# Changes to a minibinder against ShcN

The target is the type III chaperone protein ShcN from the Pseudomonas syringae group.

Target sequence: MRPVEAKDRLYQWLRNRGIDAQEGQRHNVRTANGSECLLWLPEQDTSLFIFTQIERLTMPQDNVILILAMALNLEPARTGGAALGYNPDSRELLLRSVHSMADLDETGLDHLMTRISTLAVSLQRYLEDYRRQEQAGKTAQKEPRFLPAVHLTPRTFMT

Starting binder sequence: YEGMTKRELFREAGRLAAIAKADPDNEEAREQLLDVVREFFRQLGLSDEDDIRKFARLMIIMQ

Backbone model:
């Protein structure tokens, strides 16, 4: 596949979905489930890069999320062949995938965008659930557990 | 868990996290998960118990 053919195929897909083609090599696409994806087809290339923001992190509190992301990258079945990355300048956790335009027709691009956006939404919801559980746990742990040193037995402490 | 590599520990943590997600009342699976994550973190030079708990929670959620 020639780079001009890859570009024409991507532009046709964008047009068929009613998306105004942006000038240059980068295109923002909102999927049916509401995910925002950045599609990048570099000049003179036939490889499509897709980036989806998962969440902006707060460091160092979110160090565990980066550790998990790096470990998950070694389990490609769980990420559908995509990779998690962290942009330290924007503090964004990102999902990135790379695909050959030679392997993608219009139906293939539709399925790809659905698969990636579904994964991104799932990751976003997992982190949202994590945030909710952490907040609920902090509230429960913060409720005063009165422990006068001489008045409460270890039994009360062990519940 | 001594003698296991970091990848083996992460995979074992994933197995235990799946059990804990499927049966929230299974305290044994949750405690075993914390033990595996603690060793995984120790091999990374990390020992913060709050981070160990957070990582285990993330693993359960992501199952």
């Amino acid at each position: 596949m020639r780079p001009v053919e890859a570009k024409d195929r991507l532009y046709q897909w964008l047009r068929n979905r009613g998306i105004d083609a942006q000038e240059g090599q980068r295109h923002n696409v909102r999927t049916a489930n509401g995910s925002e994806c950045l599609l990048w087809l570099p000049e003179q290339d036939t490889s499509l890069f897709i980036f989806t923001q998962i969440e902006r992190l707060t460091m160092p509190q979110d160090n565990v999320i980066l550790i998990l992301a790096m470990a998950l990258n070694l389990e490609p079945a769980r990420t559908g062949g995509a990779a998690l990355g962290y942009n330290p300048d924007s503090r964004e956790l990102l999902l990135r995938s790379v695909h050959s335009m030679a392997d993608l027709d219009e139906t293939g691009l539709d399925h790809l965008m659905t698969r990636i956006s579904t994964l991104a939404v799932s990751l976003q919801r997992y982190l949202e659930d994590y945030r909710r559980q952490e907040q609920a746990g902090k509230t429960a742990q913060k409720e005063p557990r009165f422990l006068p040193a001489v008045h409460l037995t270890p039994r009360t402490f062990m519940t | 868990y001594e003698g296991m590599t970091k990848r083996e520990l992460f995979r074992e943590a994933g197995r235990l996290a799946a059990i804990a997600k499927a049966d929230p009342d299974n305290e044994e699976a949750r405690e075993q998960l914390l033990d595996v994550v603690r060793e995984f973190f120790r091999q990374l030079g990390l020992s913060d118990e709050d981070d160990i708990r957070k990582f285990a929670r993330l693993m359960i959620i992501m199952q």

All structures and binding outcomes described here are computed predictions, and none comes from an experiment.

## 1. Phe10 to Ser and Phe55 to Leu

Changing binder Phe10 to Ser and Phe55 to Leu is predicted to be severely damaging. In the parent sequence, Phe10 in helix 1 lies against target Leu68, Ala71, Leu72 and Glu75, while Phe55 in helix 3 covers target Ile67 and Leu68. The variant cannot be placed reliably on the target. Removing both rings probably leaves this largely nonpolar surface poorly covered, although their separate contributions are unknown.

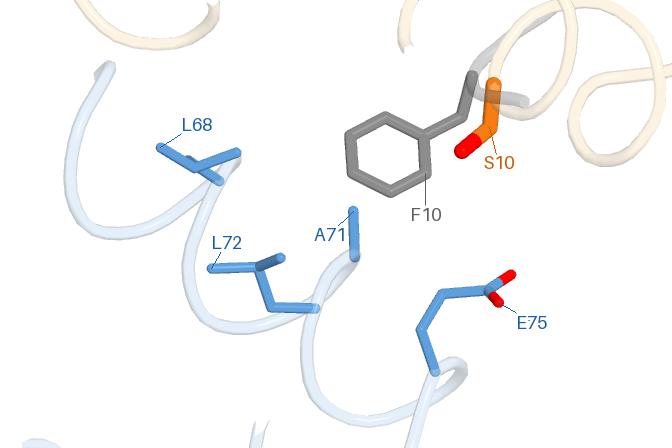
Phe10 to Ser, overlaid on the parent pose near target Leu68, Ala71, Leu72 and Glu75, with the old side chain gray, the new one orange and target residues blue. In every panel, a dashed line is a polar contact in that particular model; a bond that most other predictions lack is treated as absent in the text.

## 2. Phe10 to Trp and Lys54 to Tyr

Binder Phe10 to Trp, together with Lys54 to Tyr, is expected to reduce affinity sharply. Lys54 in helix 3 originally rests against target Tyr130 and Glu134, and Phe10 against the patch around target Ala71. No dependable binding geometry emerges for the variant. The bulkier rings may fit poorly, and tyrosine also removes a positive charge near Glu134. The starting design remains the parent sequence.

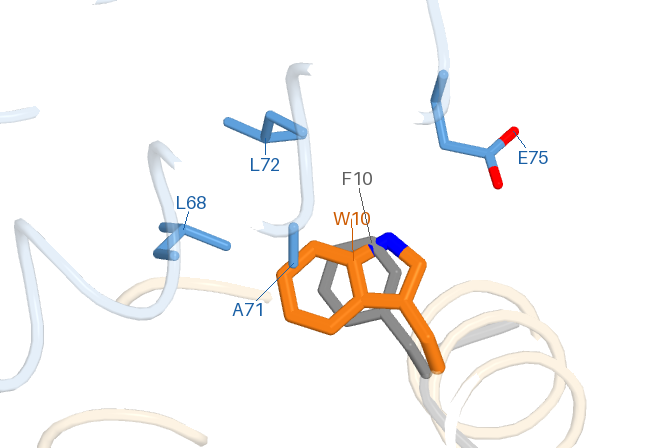
Phe10 to Trp, overlaid on the parent pose beside target Leu68, Ala71, Leu72 and Glu75.

## 3. Val36 to Ala and Ile52 to Val

Changing binder Val36 to Ala and Ile52 to Val is predicted to be harmless. These positions, in helices 2 and 3, make no consistent contact with the target in either design, which may explain why smaller side chains are accepted. Binder Phe10 loses contact with target Leu72 at no evident cost. With nothing gained, the parent sequence is kept.

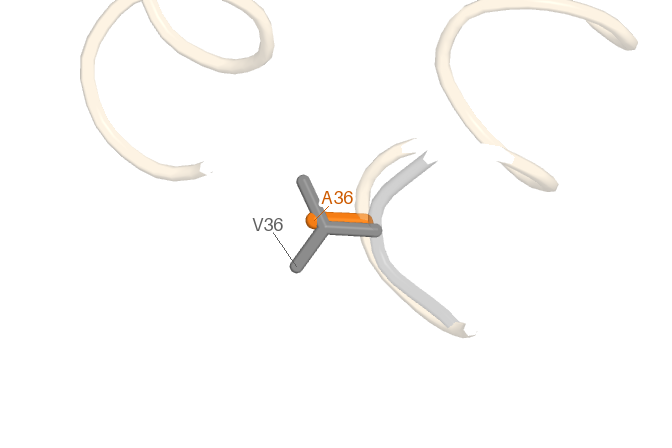
Val36 to Ala, with no target residue near enough to be shown.

## 4. Asp51 to Ser and Arg57 to Asn

Binder Asp51 to Ser with Arg57 to Asn is predicted to be tolerated. In helix 3, Asp51 sits against target Val64, which serine only grazes. Arg57 lies along target Tyr130, Gln133 and Glu134, with a hydrogen bond to Gln133 and a salt bridge to Glu134, whereas asparagine just reaches Glu134. The neutral result despite these losses suggests that the contacts are dispensable here. Neither change is adopted.

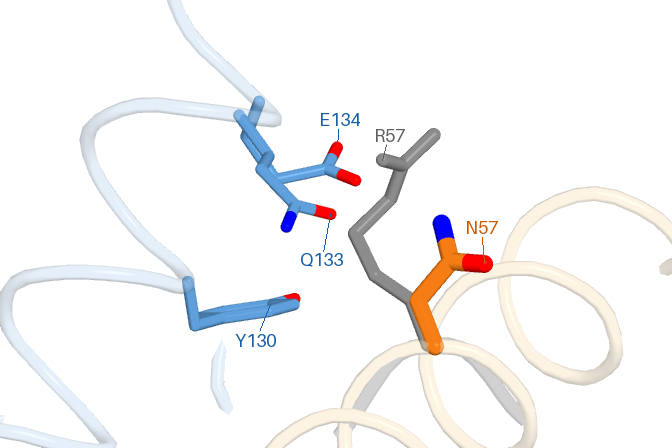
Arg57 to Asn beside target Tyr130, Gln133 and Glu134.

## 5. Met62 to Gln

With binder Met62 changed to Gln, the variant is predicted to bind more weakly. Met62, at the end of helix 3, contacts target Leu68, Leu72 and Tyr126, and its backbone hydrogen-bonds to target Arg78. Glutamine retains only Tyr126. Nearby, the backbone of binder Leu58 gains a hydrogen bond to Tyr126, and binder Arg57 stops packing against target Gln133. A polar amide is probably a poor replacement for methionine beside the target's leucines, and the change is discarded.

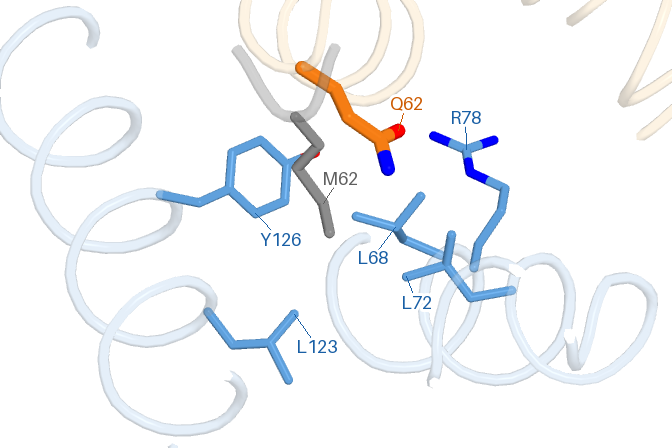
Met62 to Gln among target Leu68, Leu72, Arg78, Leu123 and Tyr126.

## 6. Lys54 to Gln

For binder Lys54 to Gln, the predicted effect is negative. Lysine lies against target Tyr130 and Glu134, while glutamine keeps Tyr130 but contacts target Val64 in place of Glu134. Lysine's long hydrocarbon stem and positive tip plausibly suit a site with both an aromatic ring and an acid. The parent sequence retains it.

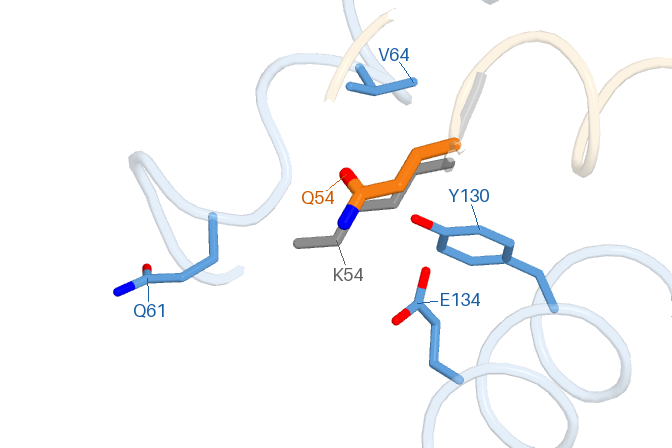
Lys54 to Gln near target Val64, Tyr130 and Glu134.

## 7. Arg11 to Ile and Phe41 to Val

Changing binder Arg11 to Ile and Phe41 to Val is predicted to be harmful. Position 11 in helix 1 only brushes target Glu75 with either residue. Phe41 in helix 2 lightly touches target Val64 and Ile67, and valine makes no lasting contact. Such small differences hardly explain the result, though lost charge near Glu75 or looser packing within the binder could contribute. Both changes are dropped.

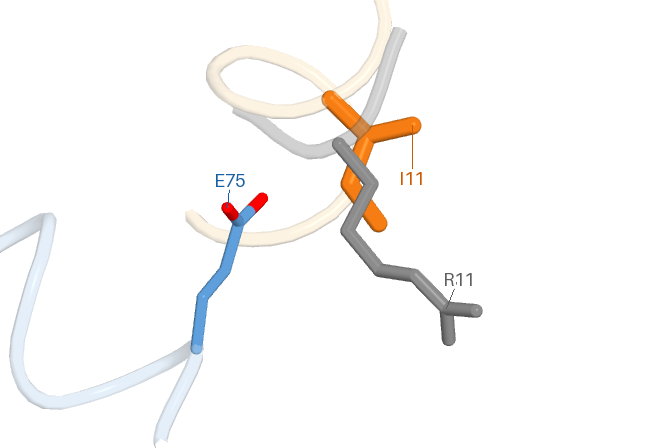
Arg11 to Ile next to target Glu75.

## 8. Arg57 to Gln and Met62 to Tyr

Binder Arg57 to Gln combined with Met62 to Tyr is expected to reduce affinity. Gln57 keeps a hydrogen bond to target Gln133 but loses arginine's packing and its salt bridge to target Glu134. Tyr62 contacts target Leu72, Arg78 and Tyr126, without methionine's contact to target Leu68 or its backbone hydrogen bond. Binder Leu58 also leaves Leu68. Since variant 4 tolerates losing Arg57, poorer coverage of Leu68 is a plausible cause, though an unproven one. The parent sequence stands.

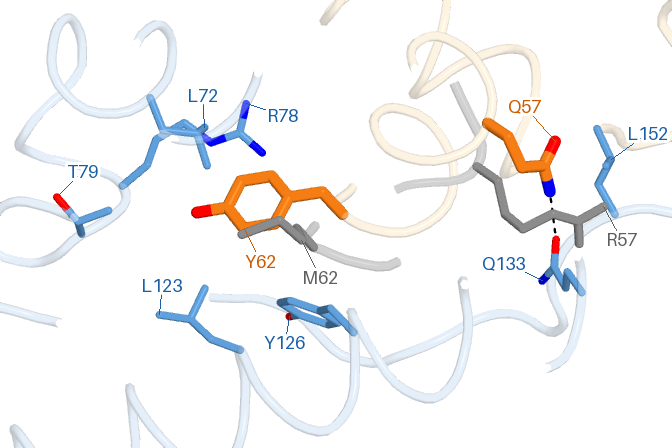
Met62 to Tyr and Arg57 to Gln, with target residues including Leu72, Arg78, Tyr126 and Gln133.

## 9. Gln63 to Phe

Changing binder Gln63 to Phe is predicted to be advantageous. This last residue lies just beyond helix 3, where glutamine scarcely reaches target Arg78. Phenylalanine settles against both Arg78 and target Leu72, and the binder shifts on the target. An aromatic ring suits both a leucine and the long side chain of arginine, so the gain probably comes from extending the packed surface. This variant becomes the parent sequence.

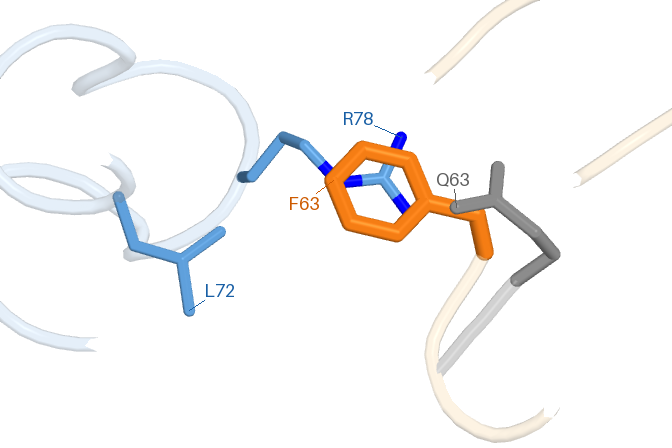
Gln63 to Phe beside target Leu72 and Arg78.

## 10. Arg11 to Ala and Phe55 to His

Binder Arg11 to Ala with Phe55 to His is predicted to be very harmful. In the current parent, Arg11 forms a salt bridge with target Glu75, which alanine hardly touches. His55 keeps phenylalanine's contacts with target Ile67 and Leu68, but places a more polar ring against these hydrocarbon side chains. Either the lost charge pair or the added polarity could be responsible, and neither change is kept.

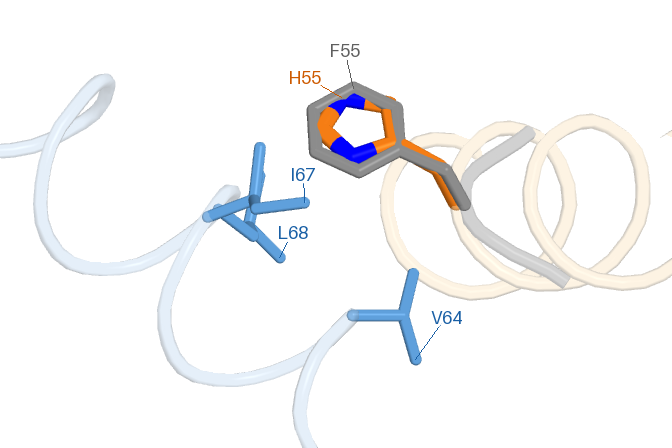
Phe55 to His near target Val64, Ile67 and Leu68.

## 11. Ala22 to Glu

Binder Ala22 to Glu is predicted to leave binding essentially unchanged. Neither residue at this helix 1 position engages the target consistently, so the new charge probably has little to attract or repel there. The parent sequence keeps alanine.

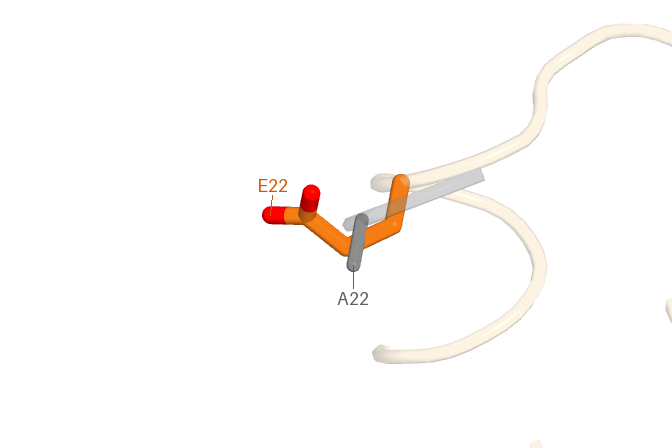
Ala22 to Glu, with no target residue within drawing range.

## 12. Lys54 to Ile and Leu58 to Phe

With binder Lys54 changed to Ile and Leu58 to Phe, the predicted effect is strongly negative. In the parent, Lys54 contacts target Val64, Tyr130 and Glu134, and Leu58 in helix 3 nestles among target Val64, Ile65, Leu68 and Tyr130. The variant has no well-defined position on the target. Phenylalanine may overfill the leucine site, while isoleucine removes the charge beside Glu134. The pair is rejected without either cause being isolated.

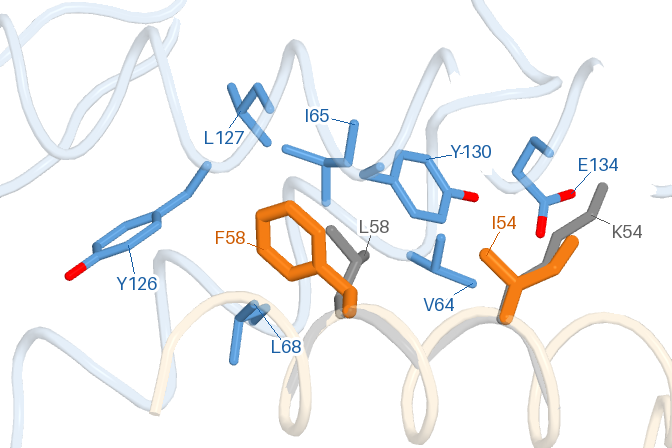
Leu58 to Phe and Lys54 to Ile, overlaid on the parent pose near target Val64, Ile65, Leu68, Tyr130 and Glu134.

## 13. Arg57 to Trp and Phe63 to Glu

After binder Arg57 to Trp and Phe63 to Glu, the variant is predicted to bind much more weakly. Trp57 preserves contact with target Tyr130 and Gln133 and hydrogen-bonds to the latter, but loses the salt bridge to target Glu134. That acid now pairs with binder Lys54, while losing its packing against Lys54 and its bridge to binder Arg53. Glu63 trades packing against target Leu72 and Arg78 for a salt bridge to Arg78. Variant 9 suggests that losing the ring is costly, although tryptophan may share the blame. The parent sequence is retained.

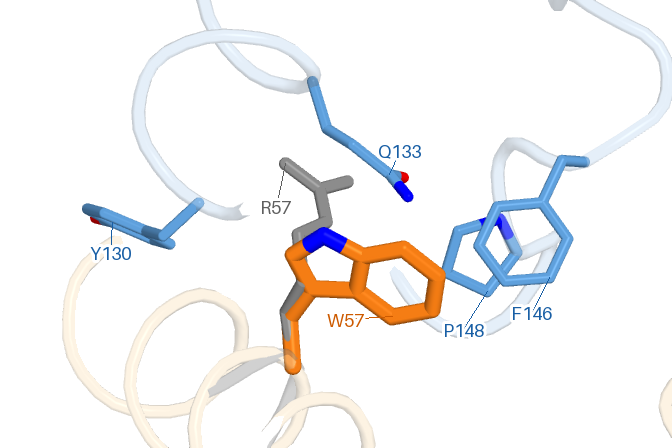
Arg57 to Trp, with the parent overlaid on the new pose, near target Tyr130, Gln133, Phe146 and Pro148.

## 14. Lys6 to Leu and Arg7 to His

Changing binder Lys6 to Leu and Arg7 to His, both in helix 1, is expected to enhance affinity. Position 6 has no persistent target contact before or after. Arg7 hydrogen-bonds to the backbone of target Leu74 and forms a salt bridge with target Glu75, whereas histidine rests against Leu74 and hydrogen-bonds to Glu75. A compact polar ring may suit this adjoining leucine and acid, but an indirect contribution from Leu6 cannot be excluded. Both changes enter the parent sequence.

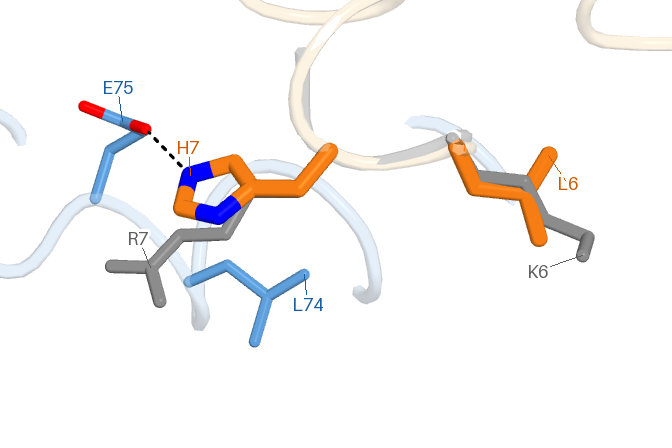
Arg7 to His and Lys6 to Leu, with target Leu74 and Glu75.

## 15. Lys54 to Asp and Met62 to Leu

Binder Lys54 to Asp with Met62 to Leu is predicted to be highly damaging. Asp54 keeps contact with target Val64 and Tyr130 and adds a hydrogen bond to Tyr130, but brings a negative charge close to target Glu134. Leu62 retains methionine's contacts with target Leu68 and Tyr126 and adds target Leu72. Charge repulsion is the likelier cause, consistent with the predicted cost of removing lysine in variant 6. Neither change is carried forward.

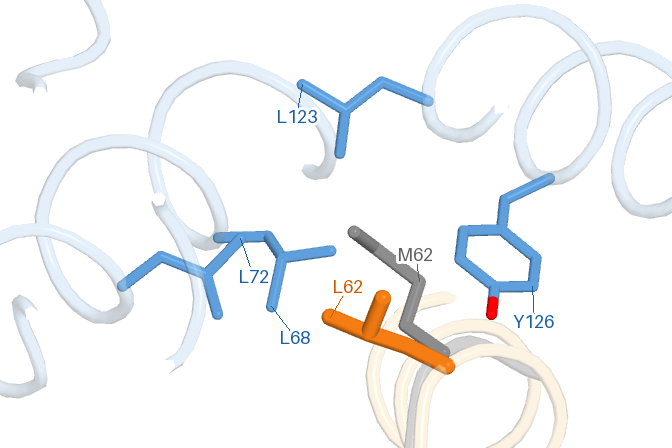
Met62 to Leu among target Leu68, Leu72, Leu123 and Tyr126.

## 16. Phe10 to Val and Arg57 to Asn

The predicted effect of binder Phe10 to Val with Arg57 to Asn is negative. Val10 keeps target Ala71 and gains Leu74, but gives up Leu68, Leu72 and Glu75. Asn57 loses arginine's packing and salt bridge, only skimming target Glu134 and Phe146. The binder repositions, bringing its Lys21 against target Ala149 and its Ile60 against Phe146. These additions apparently fail to offset the losses, and the parent sequence is unchanged.

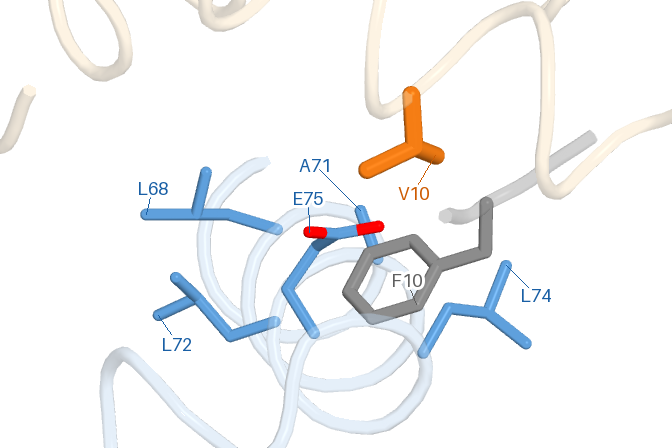
Phe10 to Val near target Leu68, Ala71, Leu72, Leu74 and Glu75.

## 17. Ala18 to Asp

Binder Ala18 to Asp is expected to reduce affinity greatly. Alanine at this helix 1 position has no regular target contact, while aspartate forms a salt bridge with target Arg78. That contact does not explain the loss. Possible costs include stripping water from the new charge and aspartate's poor helix-forming tendency. The parent sequence keeps Ala18.

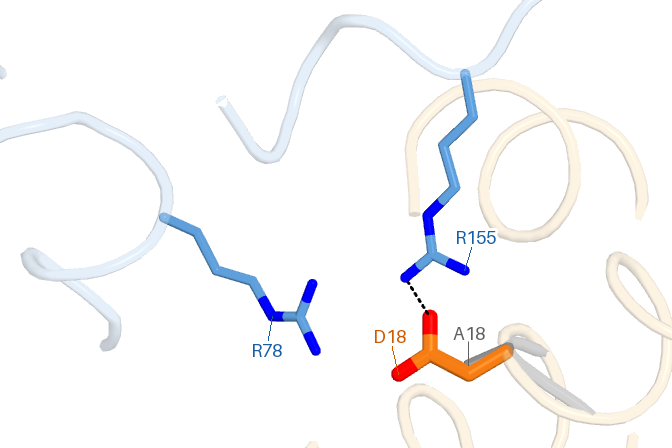
Ala18 to Asp, with the parent overlaid on the new pose, near target Arg78 and Arg155.

## 18. Phe10 to Leu and Phe55 to Asp

Changing binder Phe10 to Leu and Phe55 to Asp is predicted to be extremely harmful. The parent's rings together cover target Ile67, Leu68, Ala71, Leu72 and Glu75, whereas the variant finds no convincing placement. Leucine stays nonpolar, so putting a charged aspartate against Ile67 and Leu68 seems the more probable problem. Both changes are set aside.

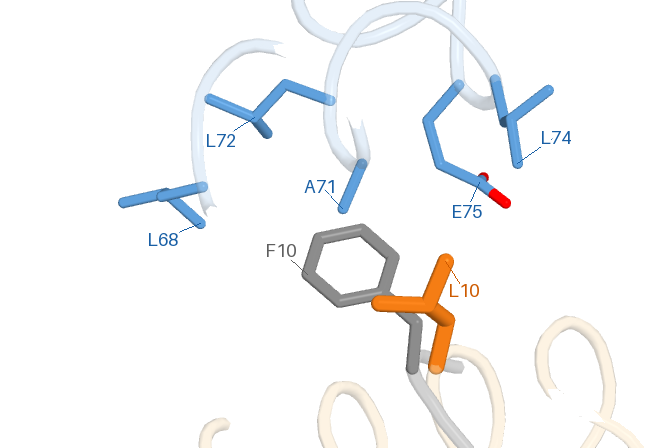
Phe10 to Leu, overlaid on the parent pose near target Leu68, Ala71, Leu72, Leu74 and Glu75.

## 19. Phe10 to Val and Ala18 to Asp

Binder Phe10 to Val together with Ala18 to Asp is predicted to be helpful. Val10 contacts target Ala71 and Leu74, relinquishing Leu68, Leu72 and Glu75, and Asp18 adds a salt bridge to target Arg78. As the binder shifts, its Phe63 gains Ala71 and Glu75, and its Met62 reaches target Leu127.

Asp18 alone is strongly unfavorable in variant 17, so valine reverses the predicted outcome in that background. The smaller side chain may let Phe63 move into vacated space and the binder settle in a way that accommodates aspartate. Valine is never tried alone, and variant 16 also lacks Arg57, so its independent effect is unknown. Both changes are adopted.

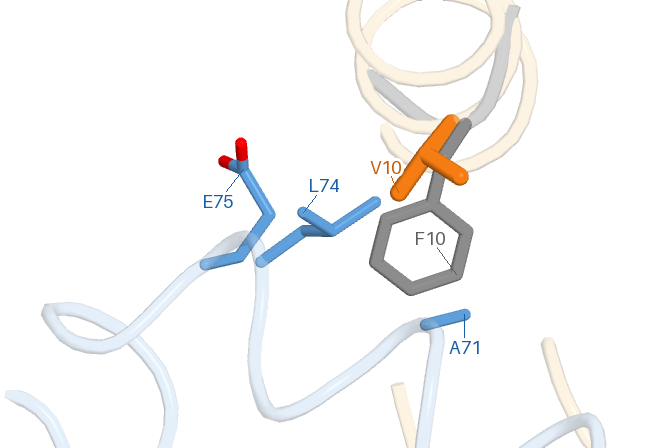
Phe10 to Val, with the parent overlaid on the new pose, near target Ala71, Leu74 and Glu75.

## Final design

Variant 19 is the best design overall, combining Lys6 to Leu, Arg7 to His, Phe10 to Val, Ala18 to Asp and Gln63 to Phe. It is predicted to bind far more tightly than the starting design, and its interface is modelled with confidence.

Final binder sequence: YEGMTLHELVREAGRLADIAKADPDNEEAREQLLDVVREFFRQLGLSDEDDIRKFARLMIIMF

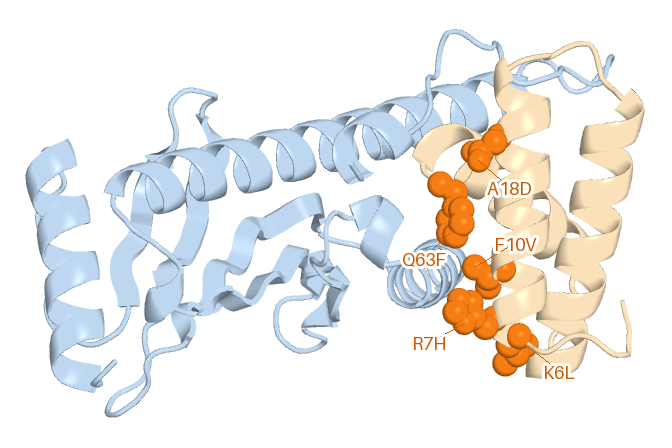
The final complex, with the target pale blue, the binder pale orange and side chains that differ from the start shown as orange spheres.

## What the predictions favor against ShcN

The predictions favor nonpolar coverage of target Val64, Ile65, Ile67, Leu68, Tyr126, Leu127 and Tyr130. Binder Phe55, Leu58, Ile61 and Met62 supply most of it, with Phe40 and Phe41 alongside Ile67. An aromatic ring at binder position 63 extends this surface to target Leu72 and Arg78, and a small nonpolar residue at position 10 works when paired with Asp18.

Around this core, they favor a long, positive side chain at binder position 54 near target Glu134. Binder Arg57 pairs with the same acid, though it appears replaceable in the starting design. Binder His7 and Arg11 meet target Glu75, while Asp18 pairs with target Arg78.

The predictions disfavor a polar amide at binder position 62 and, on evidence from paired changes, polar residues at 55, extra bulk at 58 and acids at 54 or 63. A new salt bridge is no guarantee of improvement: Asp18 pairs with Arg78 in both variants that carry it, yet is predicted to be part of a better design only when Val10 accompanies it.